# Fitting a nanobody to a Bacteroidota response regulator

The nanobody in this study covers a strand of a Bacteroidota response regulator, together with the neighboring loops and helices. This surface mixes hydrophobic side chains with acidic residues, histidines and exposed backbone.

Target sequence: MKKIAVLDDDLVVLEILEVALGNLYEVKLFDHPNKLISYLDNELPDLIVMDYLLHEKNGDLISKQIKENPVTNHIPIIMFSASILKPEIIENSKCDAYIAKPFDLAELENTIAHHLQNHS

Starting nanobody: QVQLQESGGGLVQAGGSLRLSCAASGRTSSLMMVGWFRQAPGKEREFVATIITILDKIYYTDSVKGRFTISRDNAKNTVYLQMNSLKPDDTAVYYCAATEAYYRDPTRPEFYDYWGQGTQVTVSS

Co-folded model of the target and the binder:
């Protein structure tokens, strides 16, 4: 069963995504980027879904950090945001996809499935 | 919602030119990628060109580079595909496609939410 890490400081969003994805995937929830980074030191998910707007650090910087680490750089990252992001933020994040909030769960599920087609 | 309407297809001799238009209507300000796909008889729909509208970046499939140019007119909400030096292998139904999400790999048809009905391009030898 493929593992998906979800990072969002909004507990309602975390709960919605756990319910929507939990039947198909092993879902691991993180409400703070430091918890996700610590998790990645020990275990690698097959895909990461993360919010852009996170308290003191933005998701684009977390995405870039993960993509620049040779241990984790293969992990697909889907980023989402409630606001339209500037182009340079999207590009420099190195994320594989970006989706605006509120999002269609079917669109997110399809994006996840398509990025998991690369069998490891 | 977004609606896409293609126009400009037709019959042309090899070496000729056509310009396709894709007029978008509805909530077009939310679109992040707009592009063109084509489907020849008996083949799967394949990527031709796309504009990442928020980045103003353009991608082409290799077989059309240097011959096709994608462009847009924001005032008219229209994307164009100028096709020069047409070859019989370019014969296909051409589809306009768009999405409200950004994808780093824009070549996958499953990433596009909105599709036009298609316009036929036929290149005779």
């Amino acid at each position: 069963m493929k593992k998906i890490a979800v990072l969002d400081d909004d507990l309602v969003v975390l709960e919605i995504l756990e319910v929507a994805l939990g039947n198909l995937y092993e879902v691991k929830l993180f409400d703070h980027p430091n918890k996700l980074i610590s998790y990645l030191d020990n275990e690698l998910p097959d895909l990461i879904v993360m919010d852009y707007l996170l308290h003191e650090k933005n998701g684009d910087l977390i995405s870039k950090q993960i993509k620049e680490n040779p241990v984790t750089n293969h992990i697909p990252i889907i980023m989402f945001s409630a606001s339209i992001l500037k182009p340079e933020i999207i590009e420099n994040s190195k994320c594989d996809a970006y989706i605006a909030k509120p999002f269609d769960l079917a669109e997110l599920e399809n994006t996840i499935a398509h990025h998991l087609q690369n069998h490891s | 919602q977004v609606q896409l309407q293609e126009s400009g297809g037709g019959l042309v001799q090899a070496g000729g030119s056509l310009r396709l238009s894709c007029a978008a209507s509805g909530r077009t300000s939310s679109l992040m990628m707009v592009g063109w796909f084509r489907q020849a008889p008996g083949k799967e729909r394949e990527f031709v060109a796309t504009i990442i509208t928020i980045l103003d970046k353009i991608y082409y499939t290799d077989s059309v580079k240097g011959r096709f140019t994608i462009s847009r007119d924001n005032a008219k909400n229209t994307v164009y595909l100028q096709m020069n030096s047409l070859k019989p292998d370019d014969t296909a139904v051409y589809y306009c496609a768009a999405t409200e999400a950004y994808y780093r790999d824009p070549t996958r048809p499953e990433f596009y939410d909105y599709w036009g009905q298609g316009t036929q391009v036929t290149v005779s030898s």

Numbering runs sequentially along each chain and follows no antibody scheme. Every verdict on binding rests on a modelled interface, so structures and outcomes alike are computed, not measured. Each variant is built on and compared with the current lead, initially the starting nanobody.

## 1. T99I+A101I

In the binder's CDR3, T99 grazes target E107, while A101 grazes target Y98, I99 and E107. What do two isoleucines do here?

Result: Predicted binding is weaker, and no reliable pose emerges. The added bulk may crowd the loop, but neither mutation can be blamed individually.

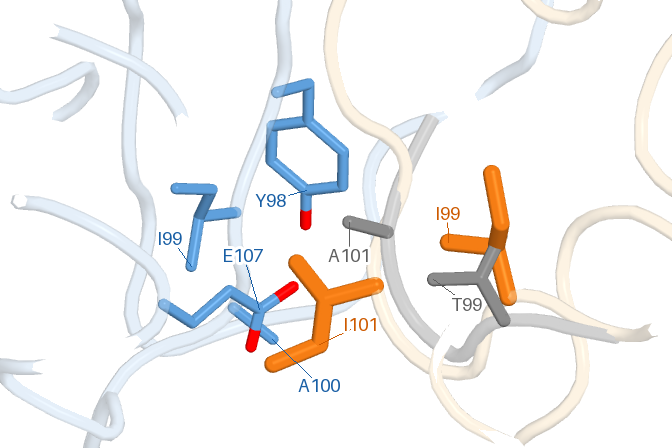
T99I+A101I overlaid on the lead's pose near target Y98, I99 and E107, with old side chains gray, new ones orange and target residues blue. Throughout, dashed lines are the polar contacts of just the one model drawn; the text counts only contacts that most of the models share.

## 2. Y103N

Binder Y103, in CDR3, rests against target A97, T111 and H115 and hydrogen-bonds to T111. How does asparagine compare?

Result: Predicted affinity is lower, and the binder's placement is uncertain. Asparagine can hydrogen-bond, but probably lacks the reach and flat surface of a ring.

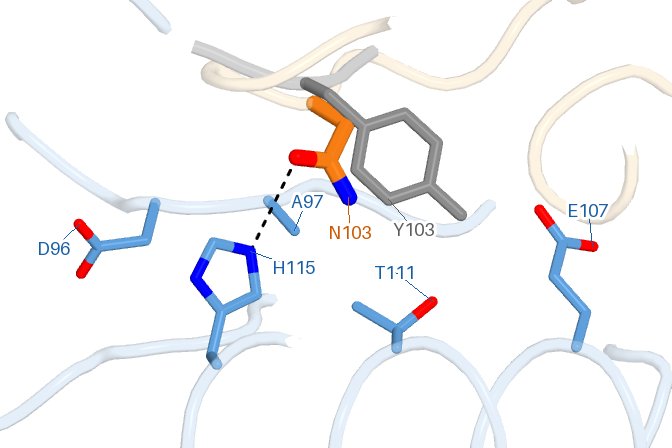
Y103N beside target A97, T111 and H115.

## 3. K57R

Binder K57, in CDR2, forms a salt bridge with target E91. What happens when arginine supplies the charge?

Result: The mutation is predicted to be damaging, with no dependable pose. Since the charge is unchanged, lysine's slimmer shape may matter.

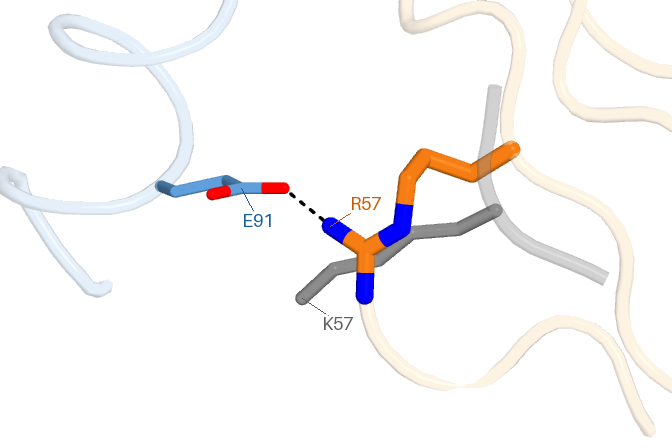
K57R beside target E91.

## 4. Y103L

How does leucine fare in place of binder Y103, which contacts target A97, T111 and H115?

Result: Predicted binding is weaker, and the new contacts cannot be assigned. Leucine has neither a ring nor a hydrogen-bonding side chain, suggesting that hydrophobicity alone is insufficient.

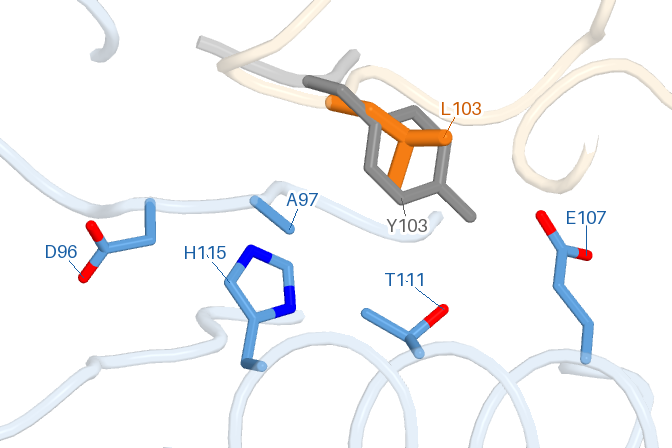
Y103L overlaid on the lead's pose near target A97, T111 and H115.

## 5. I54H+L55V

In CDR2, binder I54 leans on target I90, and binder L55 on target P87 and E91. What follows from histidine and valine?

Result: The pair has lower predicted affinity and no well-defined pose. Added polarity at 54 or shorter reach at 55 could disturb this largely hydrophobic contact.

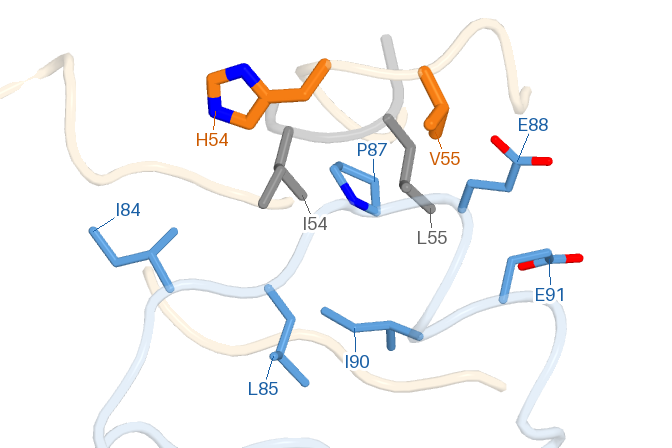
I54H+L55V beside target P87, I90 and E91.

## 6. M32V+Y102T

Binder M32 (CDR1) and Y102 (CDR3) both touch target Y98. The binder's tyrosine also meets target I90 and shares a backbone hydrogen bond with Y98. What do smaller, branched residues do?

Result: They are predicted to be damaging, leaving the pose unresolved. Either mutation may remove packing around target Y98.

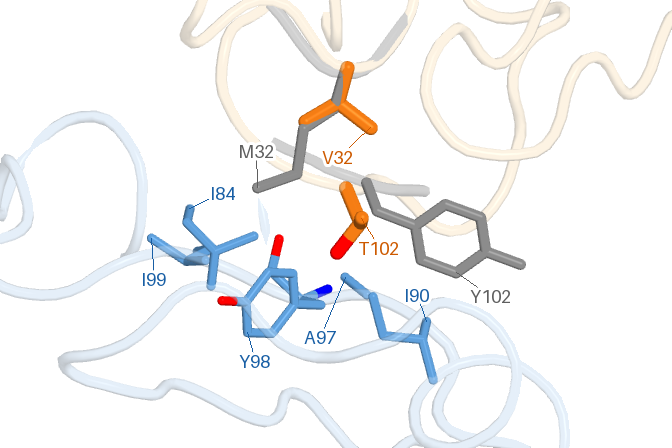
M32V+Y102T overlaid on the lead's pose near target I90 and Y98.

## 7. Y102F+Y103K

Binder Y102 lies against target I90 and Y98, and its neighbor Y103 against target A97, T111 and H115. What if the first loses its hydroxyl and the second becomes lysine?

Result: Predicted binding is weaker, without a trustworthy pose. Losing the ring at 103 is a plausible cause, though Y102F is not tested alone.

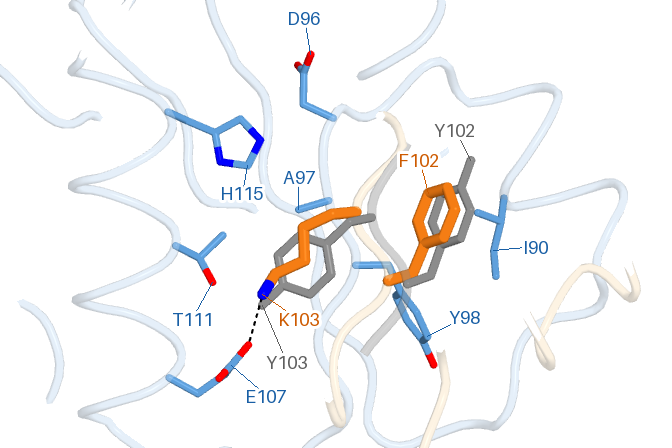
Y102F+Y103K beside target I90, Y98, T111 and H115.

## 8. L55F+R104E

Binder L55 touches target P87 and E91. Binder R104, in CDR3, lies along target K94 and D96 and hydrogen-bonds to the backbone of I90, C95 and D96. How do a larger side chain and a reversed charge fare?

Result: Predicted affinity is lower, and the docking is uncertain. Glutamate cannot donate hydrogen bonds to backbone carbonyls and may repel target D96, although phenylalanine could also contribute.

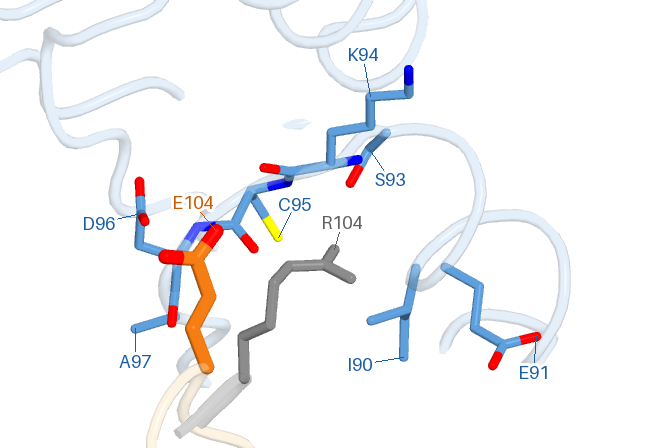
R104E overlaid on the lead's pose near target I90, K94, C95 and D96.

## 9. A101V+R104K

Binder A101 only brushes target Y98, I99 and E107, while binder R104 engages target I90 and the K94–D96 loop. What do valine and lysine change?

Result: Predicted binding is far stronger, and this variant becomes the current lead. V101 nestles against target I99 and E107. K104 keeps the backbone pairing with target D96, adds a salt bridge to it and hydrogen-bonds to the K94 backbone, though it sits near the target's positive K67.

Elsewhere, binder L55 gains target I90 and binder Y102 gains target A97, while binder F111 loses target H115. Valine may fill a small gap while lysine complements the acidic D96, but their contributions cannot be separated.

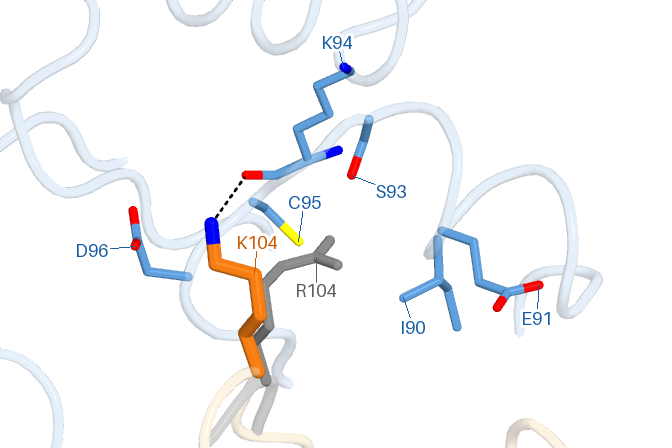
R104K beside target K94, C95 and D96.

## 10. E100S+V101A

Binder E100, in CDR3, sits near the similarly charged target E107, and binder V101 contacts target I99 and E107. What comes of removing the charge and restoring alanine?

Result: Predicted affinity is lower. The binder adopts a different pose, with S100 grazing target D104 and A101 touching target P102. Lost valine packing may outweigh any relief of repulsion, though the serine could also be responsible.

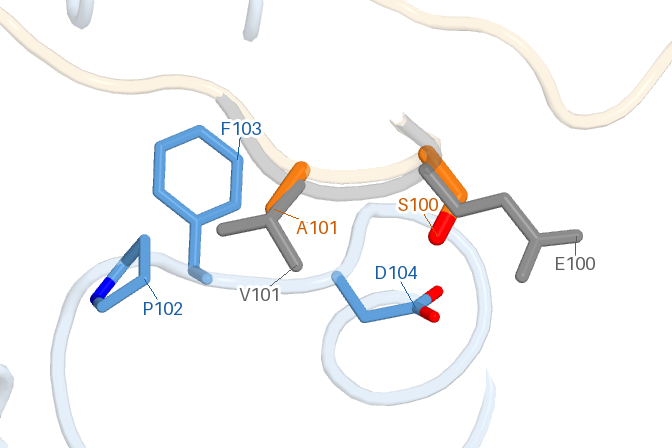
E100S+V101A near target P102, F103 and D104, with the old binder overlaid on the new pose.

## 11. F111Y

Binder F111, in CDR3, rests on target H114. What does adding a hydroxyl do?

Result: The mutation is predicted to be tolerated, with about the same outcome, so the current lead stays. Y111 also rests on target H114, suggesting that the shared ring provides the contact.

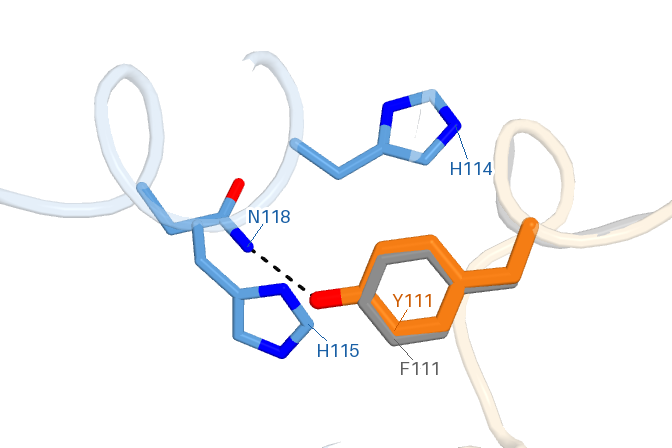
F111Y beside target H114, H115 and N118.

## 12. Y103H

Binder Y103 now touches target A97, T111, H114 and H115, still hydrogen-bonding to T111. How does histidine compare?

Result: It is predicted to be advantageous and joins the current lead. H103 trades those contacts for a hydrogen bond to target H115, and binder F111 regains its contact with H115. A compact polar ring may suit this site, a feature that asparagine, leucine and lysine lack, although they are tested on a different lead.

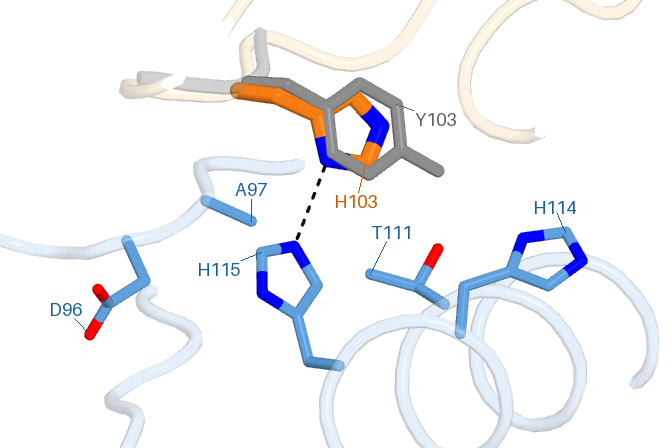
Y103H beside target T111, H114 and H115.

## 13. K104R+D113N

Binder K104 forms a salt bridge with target D96 but lies near target K67. Binder D113, in CDR3, lies near another like charge, target E107. What do arginine and asparagine bring?

Result: Predicted affinity is higher, and both mutations carry forward. R104 gives up the salt bridge, hydrogen-bonds to the backbone of target E91 and C95, lies along K94 and D96, and keeps the D96 backbone pairing. N113 only skims target E107. Arginine's hydrogen bonds, reduced repulsion or both may explain the gain.

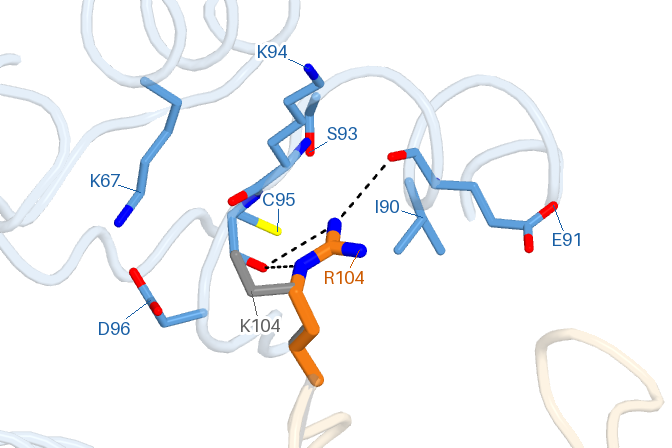
K104R beside target K67, E91, C95 and D96.

## 14. L55A+V101S

Binder L55 covers target P87, I90 and E91, and binder V101 meets target I99 and E107. What happens when both shrink?

Result: Predicted binding is far weaker, and no convincing pose remains. Lost hydrophobic packing at one or both sites is the likely cause.

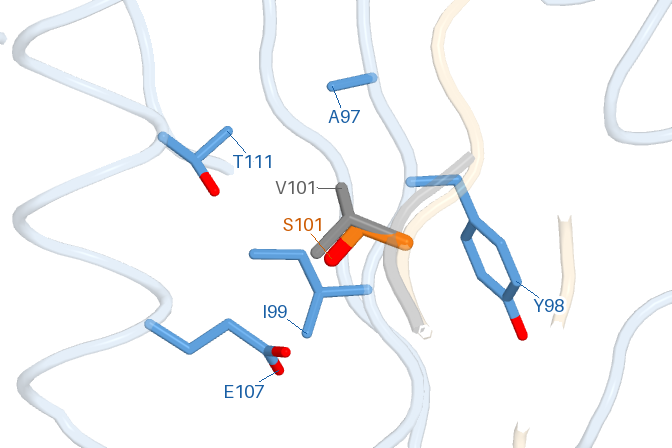
V101S overlaid on the lead's pose near target I99 and E107.

## 15. R104V

Binder R104 hydrogen-bonds to the target backbone at E91, C95 and D96. How does valine fare there?

Result: It is predicted to be severely damaging, and the binder cannot be placed reliably. This single mutation suggests that the site needs a long, positive hydrogen-bond donor, as arginine and lysine both are.

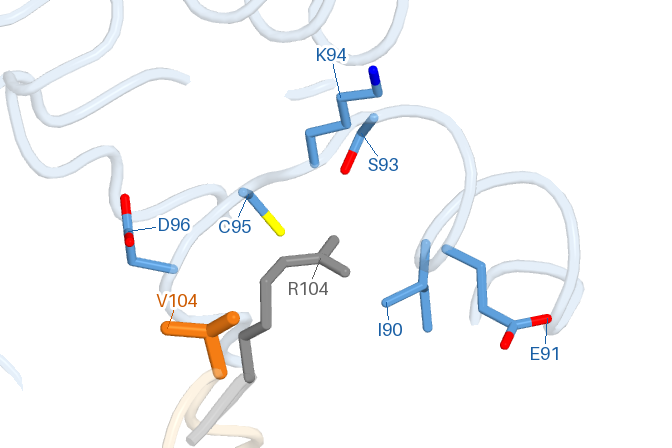
R104V overlaid on the lead's pose near target E91, C95 and D96.

## 16. V34I+F111Y

Binder V34, in CDR1, has no consistent target contact, while binder F111 touches target H114 and H115. What does enlarging each slightly do?

Result: Predicted affinity is essentially unchanged, and neither mutation is kept. I34 still makes no lasting contact. Y111 retains both histidine contacts and adds a hydrogen bond to target N118, which may merely replace one with water.

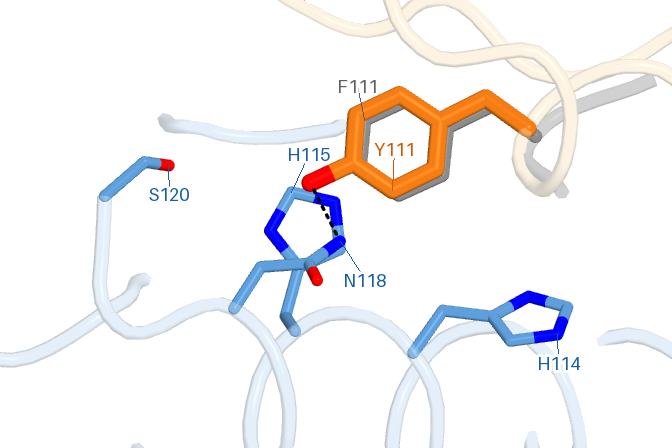
F111Y beside target H114, H115 and N118.

## 17. I54M+E110H

Binder I54 touches target I90. Binder E110, in CDR3, rests on target H114 and makes a backbone hydrogen bond with it. What do methionine and histidine do?

Result: Predicted binding is far weaker, so the current lead stands. Both new residues keep the old contacts, although binder L55 loses target I90. The contacts do not explain so large a drop.

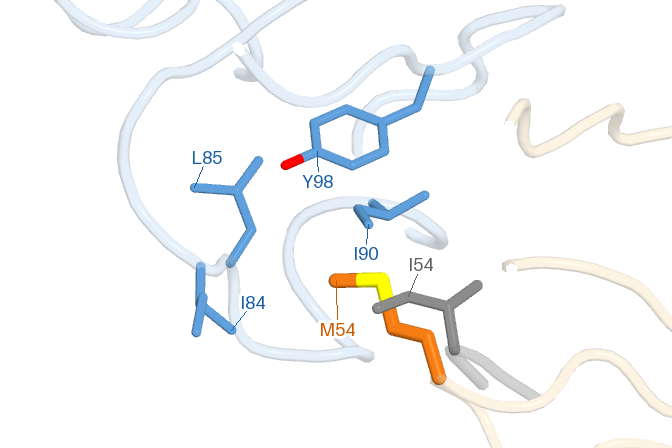
I54M beside target I84, L85, I90 and Y98.

## The final design

The best design is variant 13, which differs from the start by A101V+Y103H+D113N. Its predicted binding is far stronger than the start's, and its interface is modelled with confidence.

Final nanobody: QVQLQESGGGLVQAGGSLRLSCAASGRTSSLMMVGWFRQAPGKEREFVATIITILDKIYYTDSVKGRFTISRDNAKNTVYLQMNSLKPDDTAVYYCAATEVYHRDPTRPEFYNYWGQGTQVTVSS

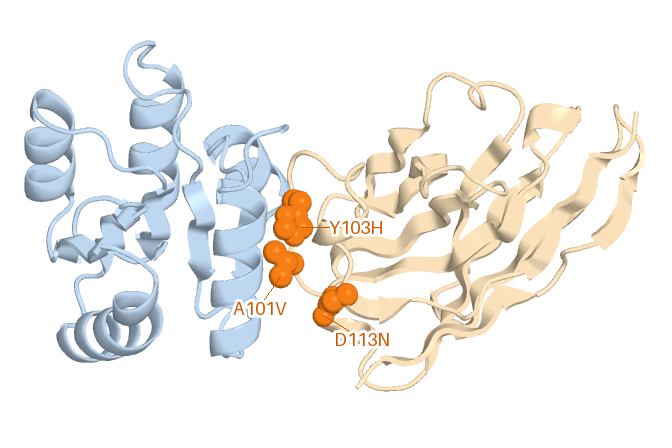
The final complex, with the target pale blue, the binder pale orange and the side chains of A101V+Y103H+D113N as orange spheres.

## What this target wants

The predictions favor an interface centered on CDR3. At binder position 104, they prefer a long, positive donor that reaches the target backbone around C95. At 103, they prefer a hydrogen-bonding ring, with histidine ahead of tyrosine. Binder Y102 pairs with the target strand at Y98, and either phenylalanine or tyrosine at 111 can cover target H114.

Paired mutations suggest, less firmly, a modest hydrophobic residue at 101 against target I99 and a neutral residue at 113 near target E107. Outside CDR3, the predictions favor keeping the binder's hydrophobic M32, I54 and L55 over target Y98, I90 and P87, with lysine at 57 opposite target E91.

They disfavor valine at 104, ringless residues at 103 and arginine at 57. Combinations that put an acid at 104 or shrink the hydrophobic contacts also fare poorly in the models, as do T99I+A101I and I54M+E110H.